# An antibody Fv against a LytR/AlgR family response regulator

The starting design is a 230-residue antibody Fv set against a LytR/AlgR family response regulator transcription factor from an unclassified Zunongwangia.

Target sequence, possibly a single domain: MKLDDILYAESIKNYVVIHTEKEQLVTYNTLKKIQQSLPEENFIKIHKSYIVALNKIEKTDNFEVWINRKDLPLGDTYRTEFFKKINAKKL

Starting design: VH: QVQLVQSGSELKKPGASVRISCKASGYDDDDYGVNWVRQAPGQGLEWMGWILDLLNMETYAQAFTGRFVFSLDTSVNTAYLQINSLEAGDTAVYYCARTELEEEKLDEYWGQGTLVTVSS VL: QSALTQPPSASGSPGQSVTISCTGTSSDILFGKYISWYQQHPGSAPKLIIYEVSKRPSGVPDRFSGSKSGNTASLTVSGLQAEDEADYYCSSQFSIQKVVFGGGTKLTVL

Predicted complex (target, then binder):
Amino acid sequence: MKLDDILYAESIKNYVVIHTEKEQLVTYNTLKKIQQSLPEENFIKIHKSYIVALNKIEKTDNFEVWINRKDLPLGDTYRTEFFKKINAKKL
Amino acid sequence: QVQLVQSGSELKKPGASVRISCKASGYDDDDYGVNWVRQAPGQGLEWMGWILDLLNMETYAQAFTGRFVFSLDTSVNTAYLQINSLEAGDTAVYYCARTELEEEKLDEYWGQGTLVTVSS
Amino acid sequence: QSALTQPPSASGSPGQSVTISCTGTSSDILFGKYISWYQQHPGSAPKLIIYEVSKRPSGVPDRFSGSKSGNTASLTVSGLQAEDEADYYCSSQFSIQKVVFGGGTKLTVL
């Protein structure tokens, strides 16, 4: 598996599911450990249960982030840093 | 603490079926998956696959996509491995195993193994 | 399909250190820190002794240590004792859906 294949990571109980363009990989992990393994310039936590690849985002509003035709929640406490990072990348 | 207790050894003829049980006892959390591992006599460990009720997922290693069927009965905390159309090459010890991650510490529990002997 | 290569045997005298290697053929470097080691005595189930390259589960003595350099993981058993005579397997376990075991190393204590 390569970093460029990763769309988003999802925390479900004691698992983190890595969603890629080809498959879903289940790991015994915490979202914190997965976040520490991912480059900060390419990935951002958007919710207590979700980390997304910035270059895979299709669109977003104040409440959701769309990747691969799925809407993922943008949590209240993550919103400010998320848009700060998105806007920095656009410039 | 979880203990995995497997059903007893089996002696079978080619063409028969066998069903191995793996019961979790003690405090149990059904959020954890069950791995199945085969070890033929004098051979190494061979991962067969995995099943998890929480995510409604099961995965078989390539060599085990056919005659091997995993199932769960969560009402009695028991995982099953069924082997259909037994062949002599199925003679092995079959283990169930369960990996748990809590507070960033990993623990792993193994059943005692079930010997299946396939003989004429 | 990835394979993990181990030497078939290793040996040492009581009190010495022995290192067992585990070499992958995969180029997946992103999560290469999910290497585990198992000890198996005859007639018994395998026991996890190292996970995530170098971490020990509870109850495993610190004379068992793990490391990794490039595509090669190493298990070192220091202060070798008679009870360390067993088969040792490495395993790649980043995804619980894609577990691979090495072929095993029989460790003999002389």
């Amino acid at each position: 598996m390569k970093l460029d294949d990763i769309l988003y990571a999802e925390s479900i109980k004691n698992y983190v599911v890595i969603h890629t363009e080809k498959e879903q990989l289940v790991t015994y992990n915490t979202l914190k450990k997965i976040q520490q393994s991912l480059p900060e310039e390419n990935f951002i936590k958007i919710h207590k249960s979700y980390i997304v690849a910035l270059n895979k985002i299709e669109k977003t509003d104040n409440f959701e982030v769309w990747i691969n035709r799925k809407d993922l929640p943008l949590g209240d406490t993550y919103r400010t840093e998320f848009f700060k990072k998105i806007n920095a990348k656009k410039l | 603490q979880v203990q995995l207790v497997q059903s007893g050894s089996e002696l079978k003829k080619p063409g028969a079926s066998v069903r191995i049980s793996c019961k979790a006892s003690g405090y149990d959390d059904d959020d954890y998956g069950v791995n199945w591992v085969r070890q033929a006599p004098g051979q190494g460990l061979e991962w067969m696959g995995w099943i998890l009720d929480l995510l409604n997922m099961e995965t078989y290693a390539q060599a085990f996509t056919g005659r091997f069927v995993f199932s769960l009965d969560t009402s009695v905390n028991t995982a099953y491995l069924q082997i259909n159309s037994l062949e002599a090459g199925d003679t092995a010890v079959y283990y169930c195993a369960r990996t748990e991650l809590e507070e960033e510490k990993l623990d792993e529990y193994w059943g005692q193994g079930t010997l299946v002997t396939v003989s004429s | 399909q990835s394979a993990l290569t181990q030497p078939p045997s290793a040996s040492g005298s009581p009190g010495q250190s022995v290192t067992i290697s585990c070499t992958g053929t995969s180029s997946d470097i992103l999560f290469g820190k999910y290497i585990s080691w198992y000890q198996q005595h005859p007639g018994s189930a395998p026991k996890l002794i190292i996970y995530e390259v170098s971490k020990r589960p509870s109850g495993v003595p610190d004379r068992f240590s793990g490391s990794k350099s490039g595509n090669t993981a190493s298990l070192t058993v220091s202060g070798l004792q008679a009870e360390d005579e067993a088969d040792y397997y490495c395993s790649s376990q980043f995804s619980i859906q894609k577990v691979v075991f090495g072929g095993g190393t029989k460790l003999t204590v002389l």

All structures and binding effects described here are computed predictions, and none has been measured. Numbering runs sequentially along each chain. Binder residues always carry VH or VL, and residues without a chain label belong to the target.

The Fv covers a set of target strands and the neighbouring loops and helix. CDR-H1 and CDR-H2 gather around Y15, CDR-H3 rests on Y28, and CDR-L3 pairs backbone to backbone with V26. Salt bridges join VL E52 to target K33 and VL K98 to target E23.

## Around target Y15 and Y28

The first candidate is VH T99->A, at a CDR-H3 threonine that leans on Y28. Predicted binding shows no change from the starting design, which is kept. Alanine still reaches Y28, suggesting that the threonine hydroxyl adds little.

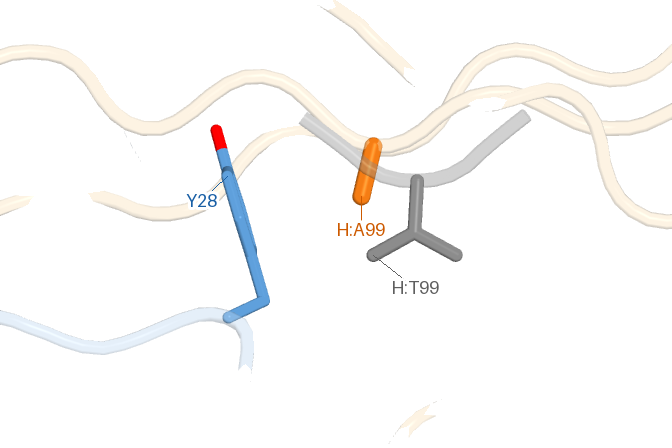
VH T99->A beside target Y28, with the old side chain gray, the new one orange and the target blue. Throughout, dashed lines are the polar contacts of just the one model drawn; only those that persist from model to model count as bonds in the text.

VH L52->D replaces a CDR-H2 leucine lying against Y15. The predicted binding verdict is an improvement, and the mutation is carried forward. Aspartate keeps the contact and adds a hydrogen bond to Y15, while VH L55 also reaches that ring. Giving the tyrosine a polar partner probably outweighs the accompanying loss of the salt bridge between VH D31 and K13.

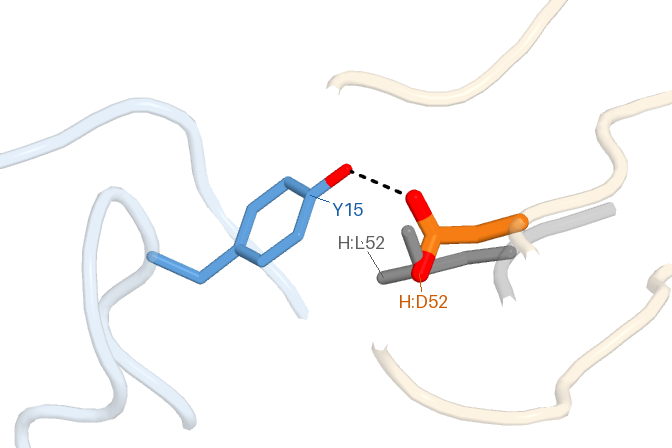
VH L52->D beside target Y15.

In VH D31->L / VH Y32->L / VL I96->V, the aspartate by now only grazes Y15 and the tyrosine has no stable contact. The isoleucine touches Y15, V26 and Y28 and makes the backbone pairing with V26. According to the structural model, the combination increases binding, and it becomes the best design so far.

VH L31 has no steady partner, VH L32 meets Y28, and VL V96 gives up only Y15. VH W50 gains a hydrogen bond to Y28. A better fit around that tyrosine is plausible, but no single mutation can take the credit.

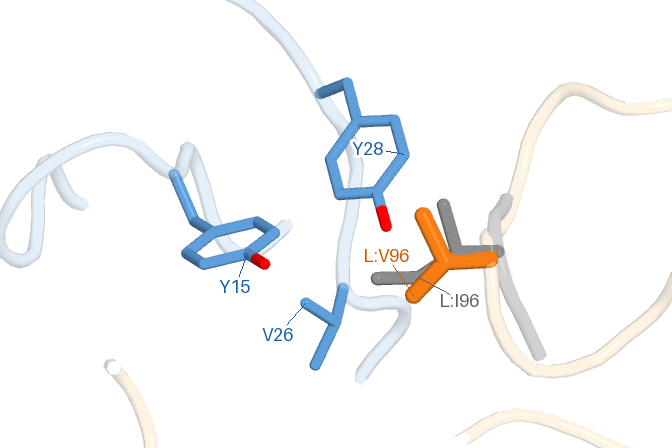
VL I96->V with target Y15, V26 and Y28.

VH L32->W / VH T99->Y / VL D28->V enlarges two neighbours of Y28 and replaces an aspartate that touches K2 and L3 and bonds to the L3 backbone. This enters as a predicted regression from the best design so far. VH Y99 stays on Y28, but VH W32 only brushes Y15, VL V28 loses steady contact, and VH W50 loses its bond to Y28. Crowding, lost hydrogen bonds or both could be responsible.

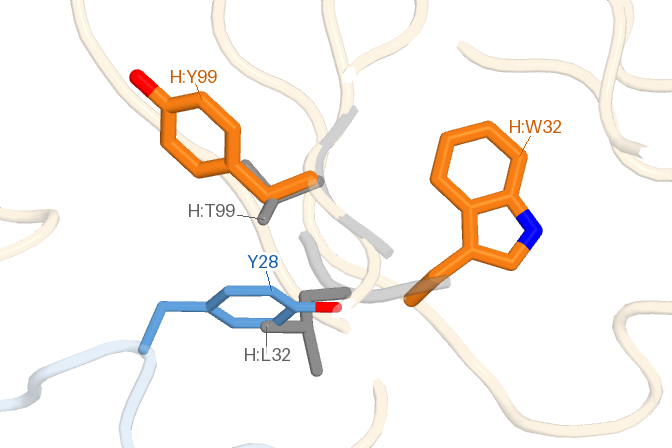
VH L32->W / VH T99->Y near target Y28, with the old binder laid onto the new pose.

## The strand face under CDR-L3 and the VH loops

VL S95->F replaces a CDR-L3 serine that touches L25 and hydrogen-bonds to the V26 backbone. The computed verdict is improved binding, and the mutation is kept. The ring spans M1, I18 and L25, while VL F94 and VL Q97 gain hydrogen bonds to T27 and Q24, respectively. Covering this hydrophobic patch seems worth more than the serine's bond.

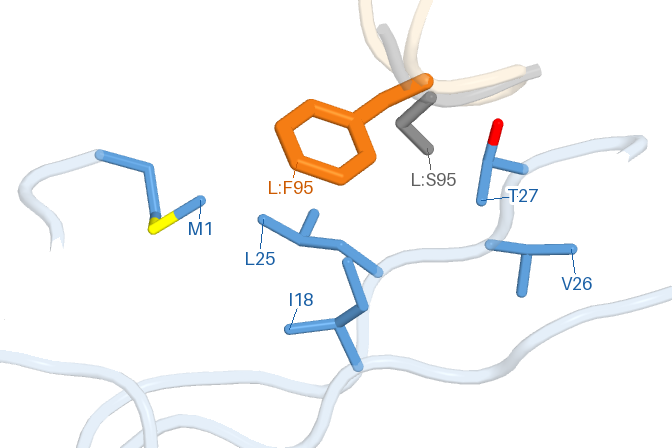
VL S95->F with target M1, I18, L25, V26 and T27.

VH T99->K puts a long, charged side chain where threonine meets Y28. The model leaves binding about the same, so threonine stays. Lysine also lies against Y28, perhaps using its hydrocarbon stem.

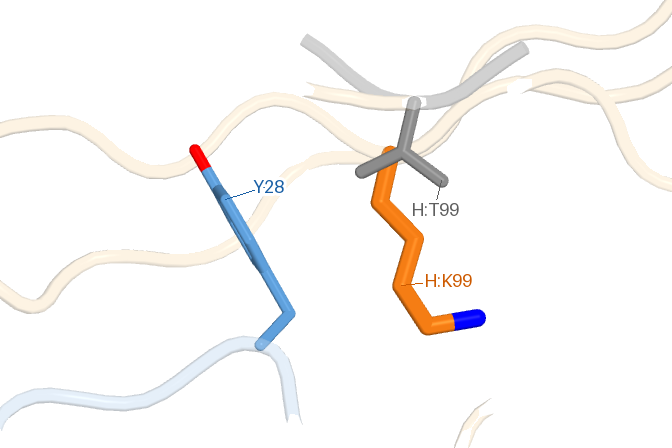
VH T99->K beside target Y28.

VH L55->N / VH M57->L / VL K98->Y alters a leucine touching I12, Y15 and V26, a methionine on V26, and a lysine that pairs with E23 and touches L25. The entry is a large predicted regression from the best design so far. The Fv cannot be placed reliably, so there are no new contacts to interpret. Lost hydrophobic cover and the lost salt bridge are both possible causes.

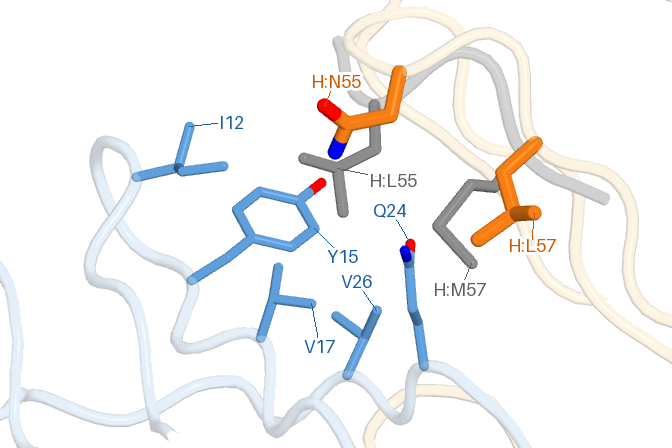
VH L55->N / VH M57->L laid onto the earlier design's pose, with target I12, Y15, V17, Q24 and V26.

VH L32->F makes an aromatic of the leucine that now contacts both Y15 and Y28. Predicted binding holds steady, and leucine is retained. Phenylalanine only skims Y15, and VH G33 and VH W50 lose their hydrogen bonds to Y28. A new contact between VH W50 and Y15 may compensate.

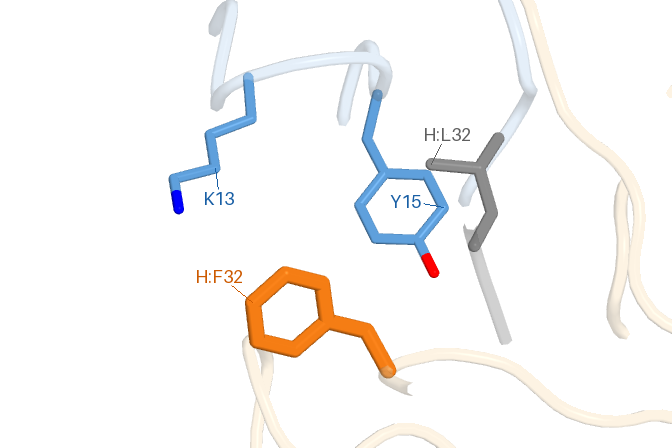
VH L32->F near target K13 and Y15, with the old binder laid onto the new pose.

## The helix at target K33

VL K55->Y removes a CDR-L2 positive charge close to target K33. According to the model, binding is essentially unaffected, and the mutation is dropped. Tyrosine finds no lasting contact, and the like charges probably cost little to begin with.

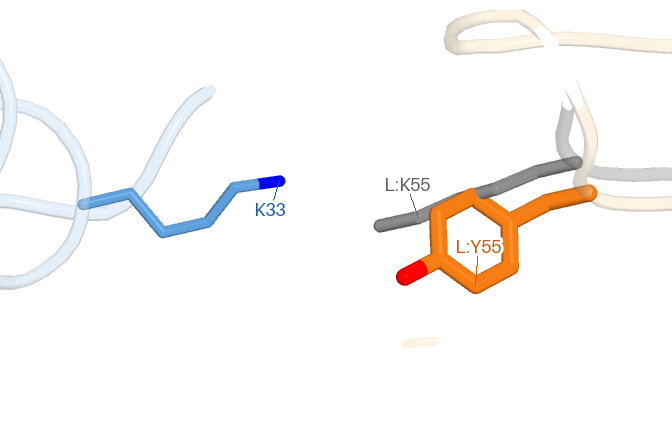
VL K55->Y near target K33.

## Around target V26 and Y28

VH T99->F offers Y28 an aromatic neighbour in place of threonine. It enters with no predicted change from the best design so far, which stands. The ring contacts Y28 but finds no further partner, which may be why its bulk brings no benefit.

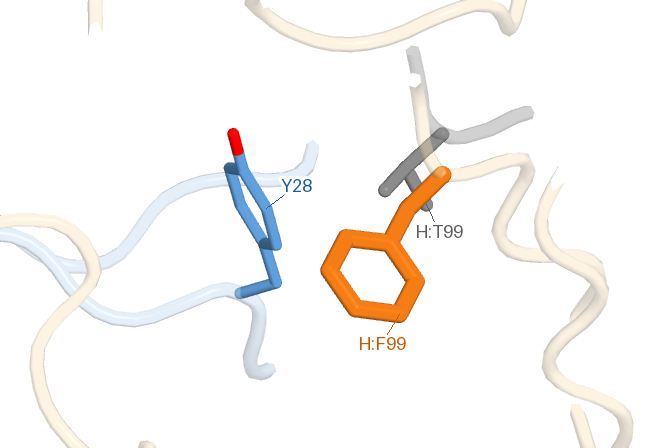
VH T99->F beside target Y28.

VH L55->N, now alone, puts an amide in place of the leucine spanning I12, Y15 and V26. The verdict is much worse predicted binding, again without a reliable pose. The two side chains are similar in size, so the site likely needs leucine's nonpolar surface. This mutation could suffice to explain the earlier triple containing it, though that does not clear the other two.

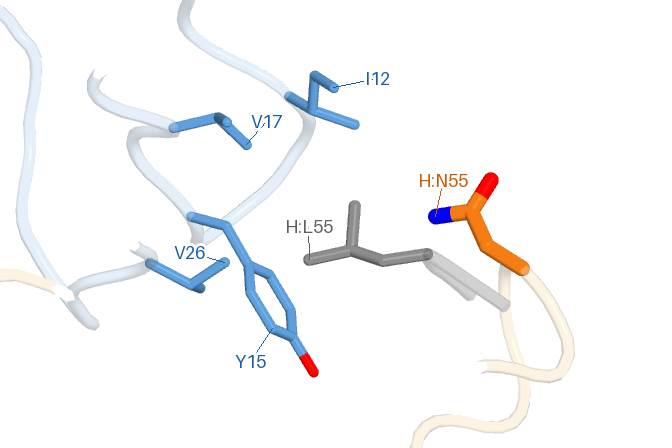
VH L55->N laid onto the earlier design's pose, with target I12, Y15, V17 and V26.

VL V96->R replaces the valine that touches V26 and Y28 and pairs with the V26 backbone. In the structural model it decreases binding. Arginine preserves those contacts, although VH G33 loses its backbone bond to Y28. That bond also disappears in neutral candidates, so the contacts do not explain the result. A bulky charge may be costly in this largely nonpolar spot.

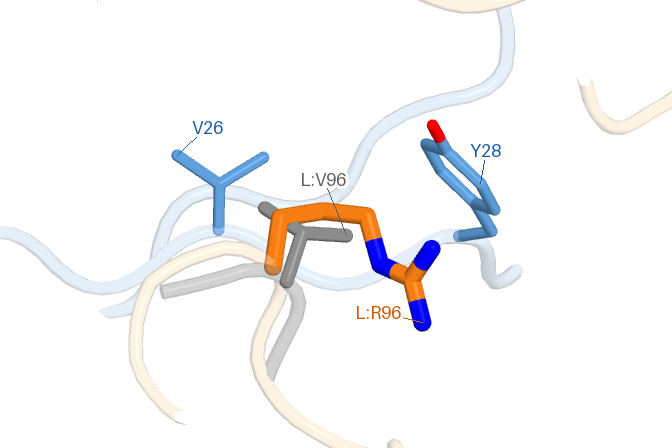
VL V96->R with target V26 and Y28.

## The VL loops near target M1, L25 and T27

VL F94->L / VL F95->V / VL V96->I changes three consecutive residues. The first covers T27 and I34, the second M1, I18 and L25, and the third V26 and Y28. The computed entry is a large regression from the best design so far. VL L94 has no stable contact, VL V95 reaches only L25, and the salt bridge to target K33 is lost. VL I96 adds Y15 and T27, apparently too little to offset losing both rings.

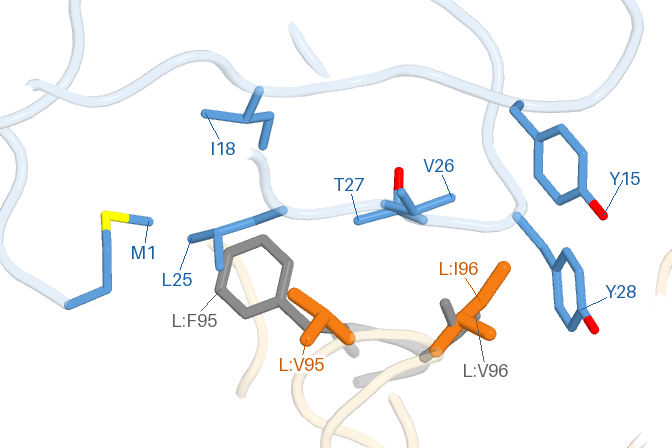
VL F95->V / VL V96->I with target M1, Y15, I18, L25, V26, T27 and Y28.

VL F31->W enlarges a CDR-L1 ring resting on M1. Modelled binding is steady, and phenylalanine stays. Tryptophan makes no persistent contact, which suggests that this position contributes little.

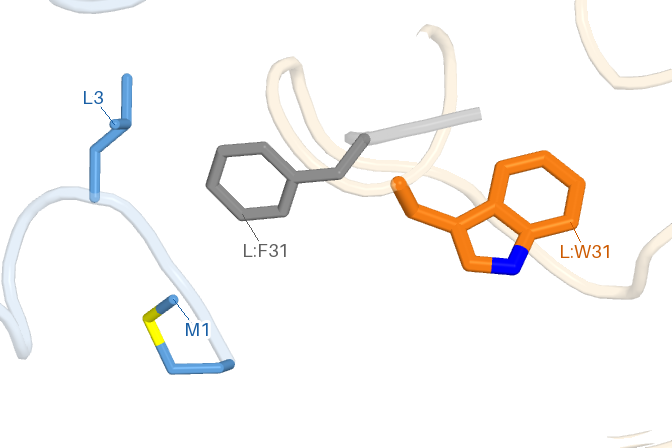
VL F31->W near target M1 and L3.

VH L32->D / VH T99->V / VL F95->S changes the leucine on Y15 and Y28, the threonine on Y28, and the ring over M1, I18 and L25. The model predicts decreased binding. VH D32 disengages, VH V99 keeps Y28, and VL S95 recovers its bond to V26 but covers only L25. Reversing the earlier gain at VL 95 probably contributes, though the aspartate may too.

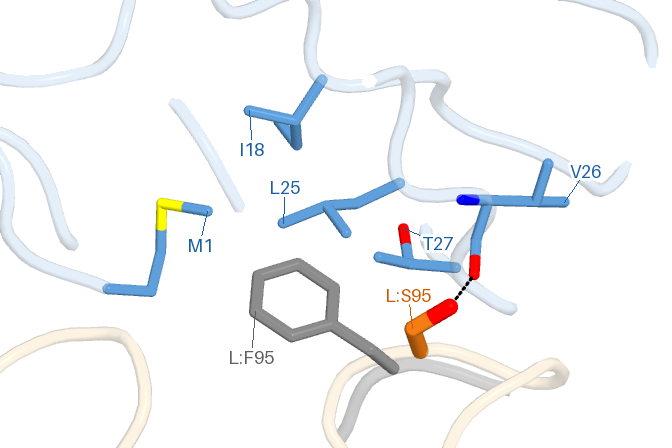
VL F95->S with target M1, I18, L25, V26 and T27.

## CDR-H3 and CDR-L3

VH T99->V alone swaps a hydroxyl for a methyl beside Y28. The entry shows no predicted change from the best design so far, so threonine remains. Valine holds the same contact, pointing to the other two mutations as the likelier cause of the preceding loss.

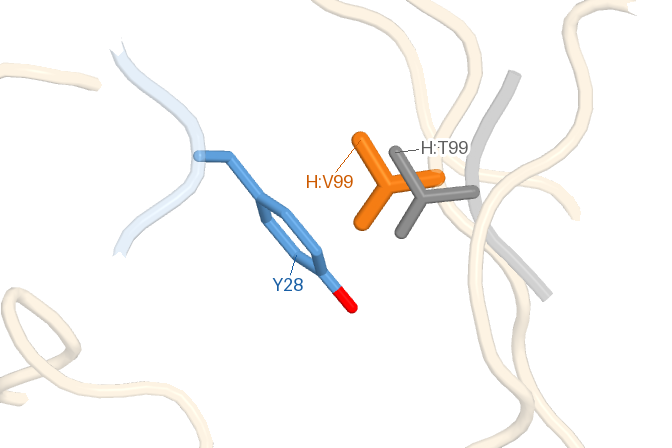
VH T99->V beside target Y28.

VL F95->M exchanges the ring on M1, I18 and L25 for a flexible hydrophobic chain. The predicted verdict is worsened binding. Methionine touches only L25, and VL K98 loses its own contact there. Hydrophobicity alone seems insufficient without the ring's breadth and rigidity.

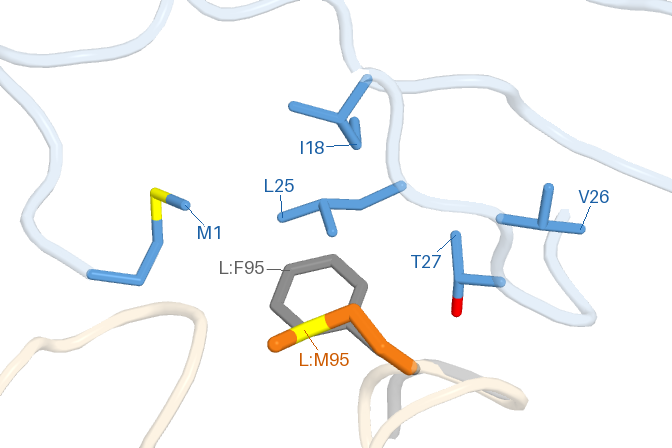
VL F95->M with target M1, I18, L25, V26 and T27.

VH L54->Q / VL F94->G / VL Q97->A alters a leucine on K13 and Y15, the ring on T27 and I34, and a glutamine that touches L25 and bonds to the Q24 and V26 backbones. According to the structural model, binding decreases sharply. VH Q54 keeps its contacts and adds a hydrogen bond to N14, but VL G94 retains only its backbone bond to T27, and VL A97 has no steady partner. The trimmed CDR-L3 side chains are the likely cause, although neither is tested alone.

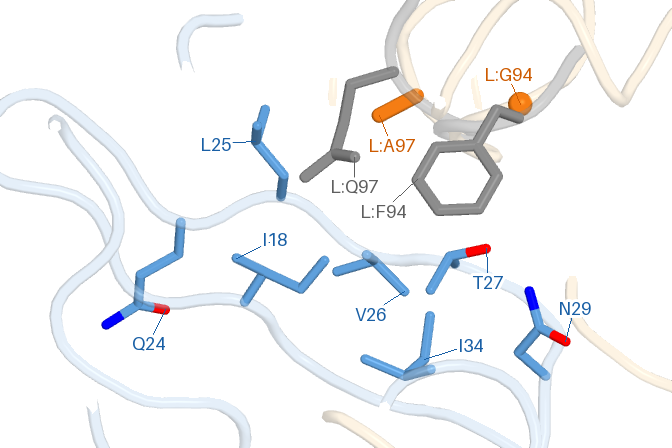
VL F94->G / VL Q97->A with target I18, Q24, L25, V26, T27, N29 and I34.

## The whole interface

The best design overall carries VH D31->L / VH Y32->L / VH L52->D / VL S95->F / VL I96->V. It is predicted to bind far better than the start, with moderate confidence in the modelled interface.

Final design: VH: QVQLVQSGSELKKPGASVRISCKASGYDDDLLGVNWVRQAPGQGLEWMGWIDDLLNMETYAQAFTGRFVFSLDTSVNTAYLQINSLEAGDTAVYYCARTELEEEKLDEYWGQGTLVTVSS VL: QSALTQPPSASGSPGQSVTISCTGTSSDILFGKYISWYQQHPGSAPKLIIYEVSKRPSGVPDRFSGSKSGNTASLTVSGLQAEDEADYYCSSQFFVQKVVFGGGTKLTVL

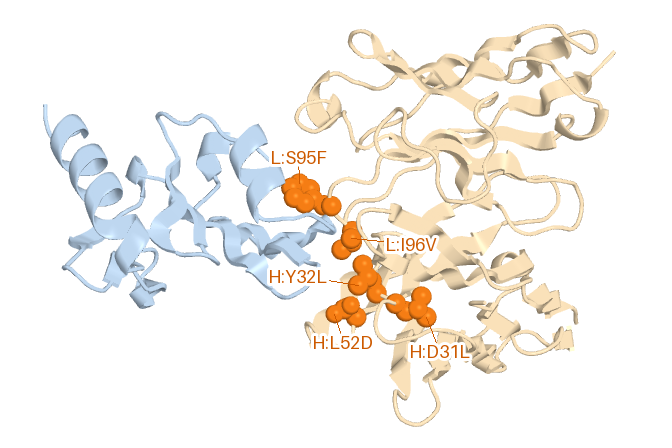
The final complex, with the target pale blue, the binder pale orange and side chains that differ from the start as orange spheres.

The predictions favor hydrophobic cover of the target's strands, supported by well-placed hydrogen bonds. Single mutations give the clearest evidence for phenylalanine at VL 95 over M1, I18 and L25, leucine at VH 55 across I12, Y15 and V26, and aspartate at VH 52 as a partner for Y15. At VL 96, a compact nonpolar side chain is favored beside the backbone pairing with V26. Combined mutations suggest, less firmly, keeping the ring at VL 94 and the glutamine at VL 97.

VH 99 accepts small, charged and aromatic residues without predicted gain, and the single swaps at VH 32, VL 31 and VL 55 are likewise neutral. The predictions argue against a polar residue at VH 55, a bulky charge at VL 96, and smaller or more flexible replacements for the CDR-L3 rings.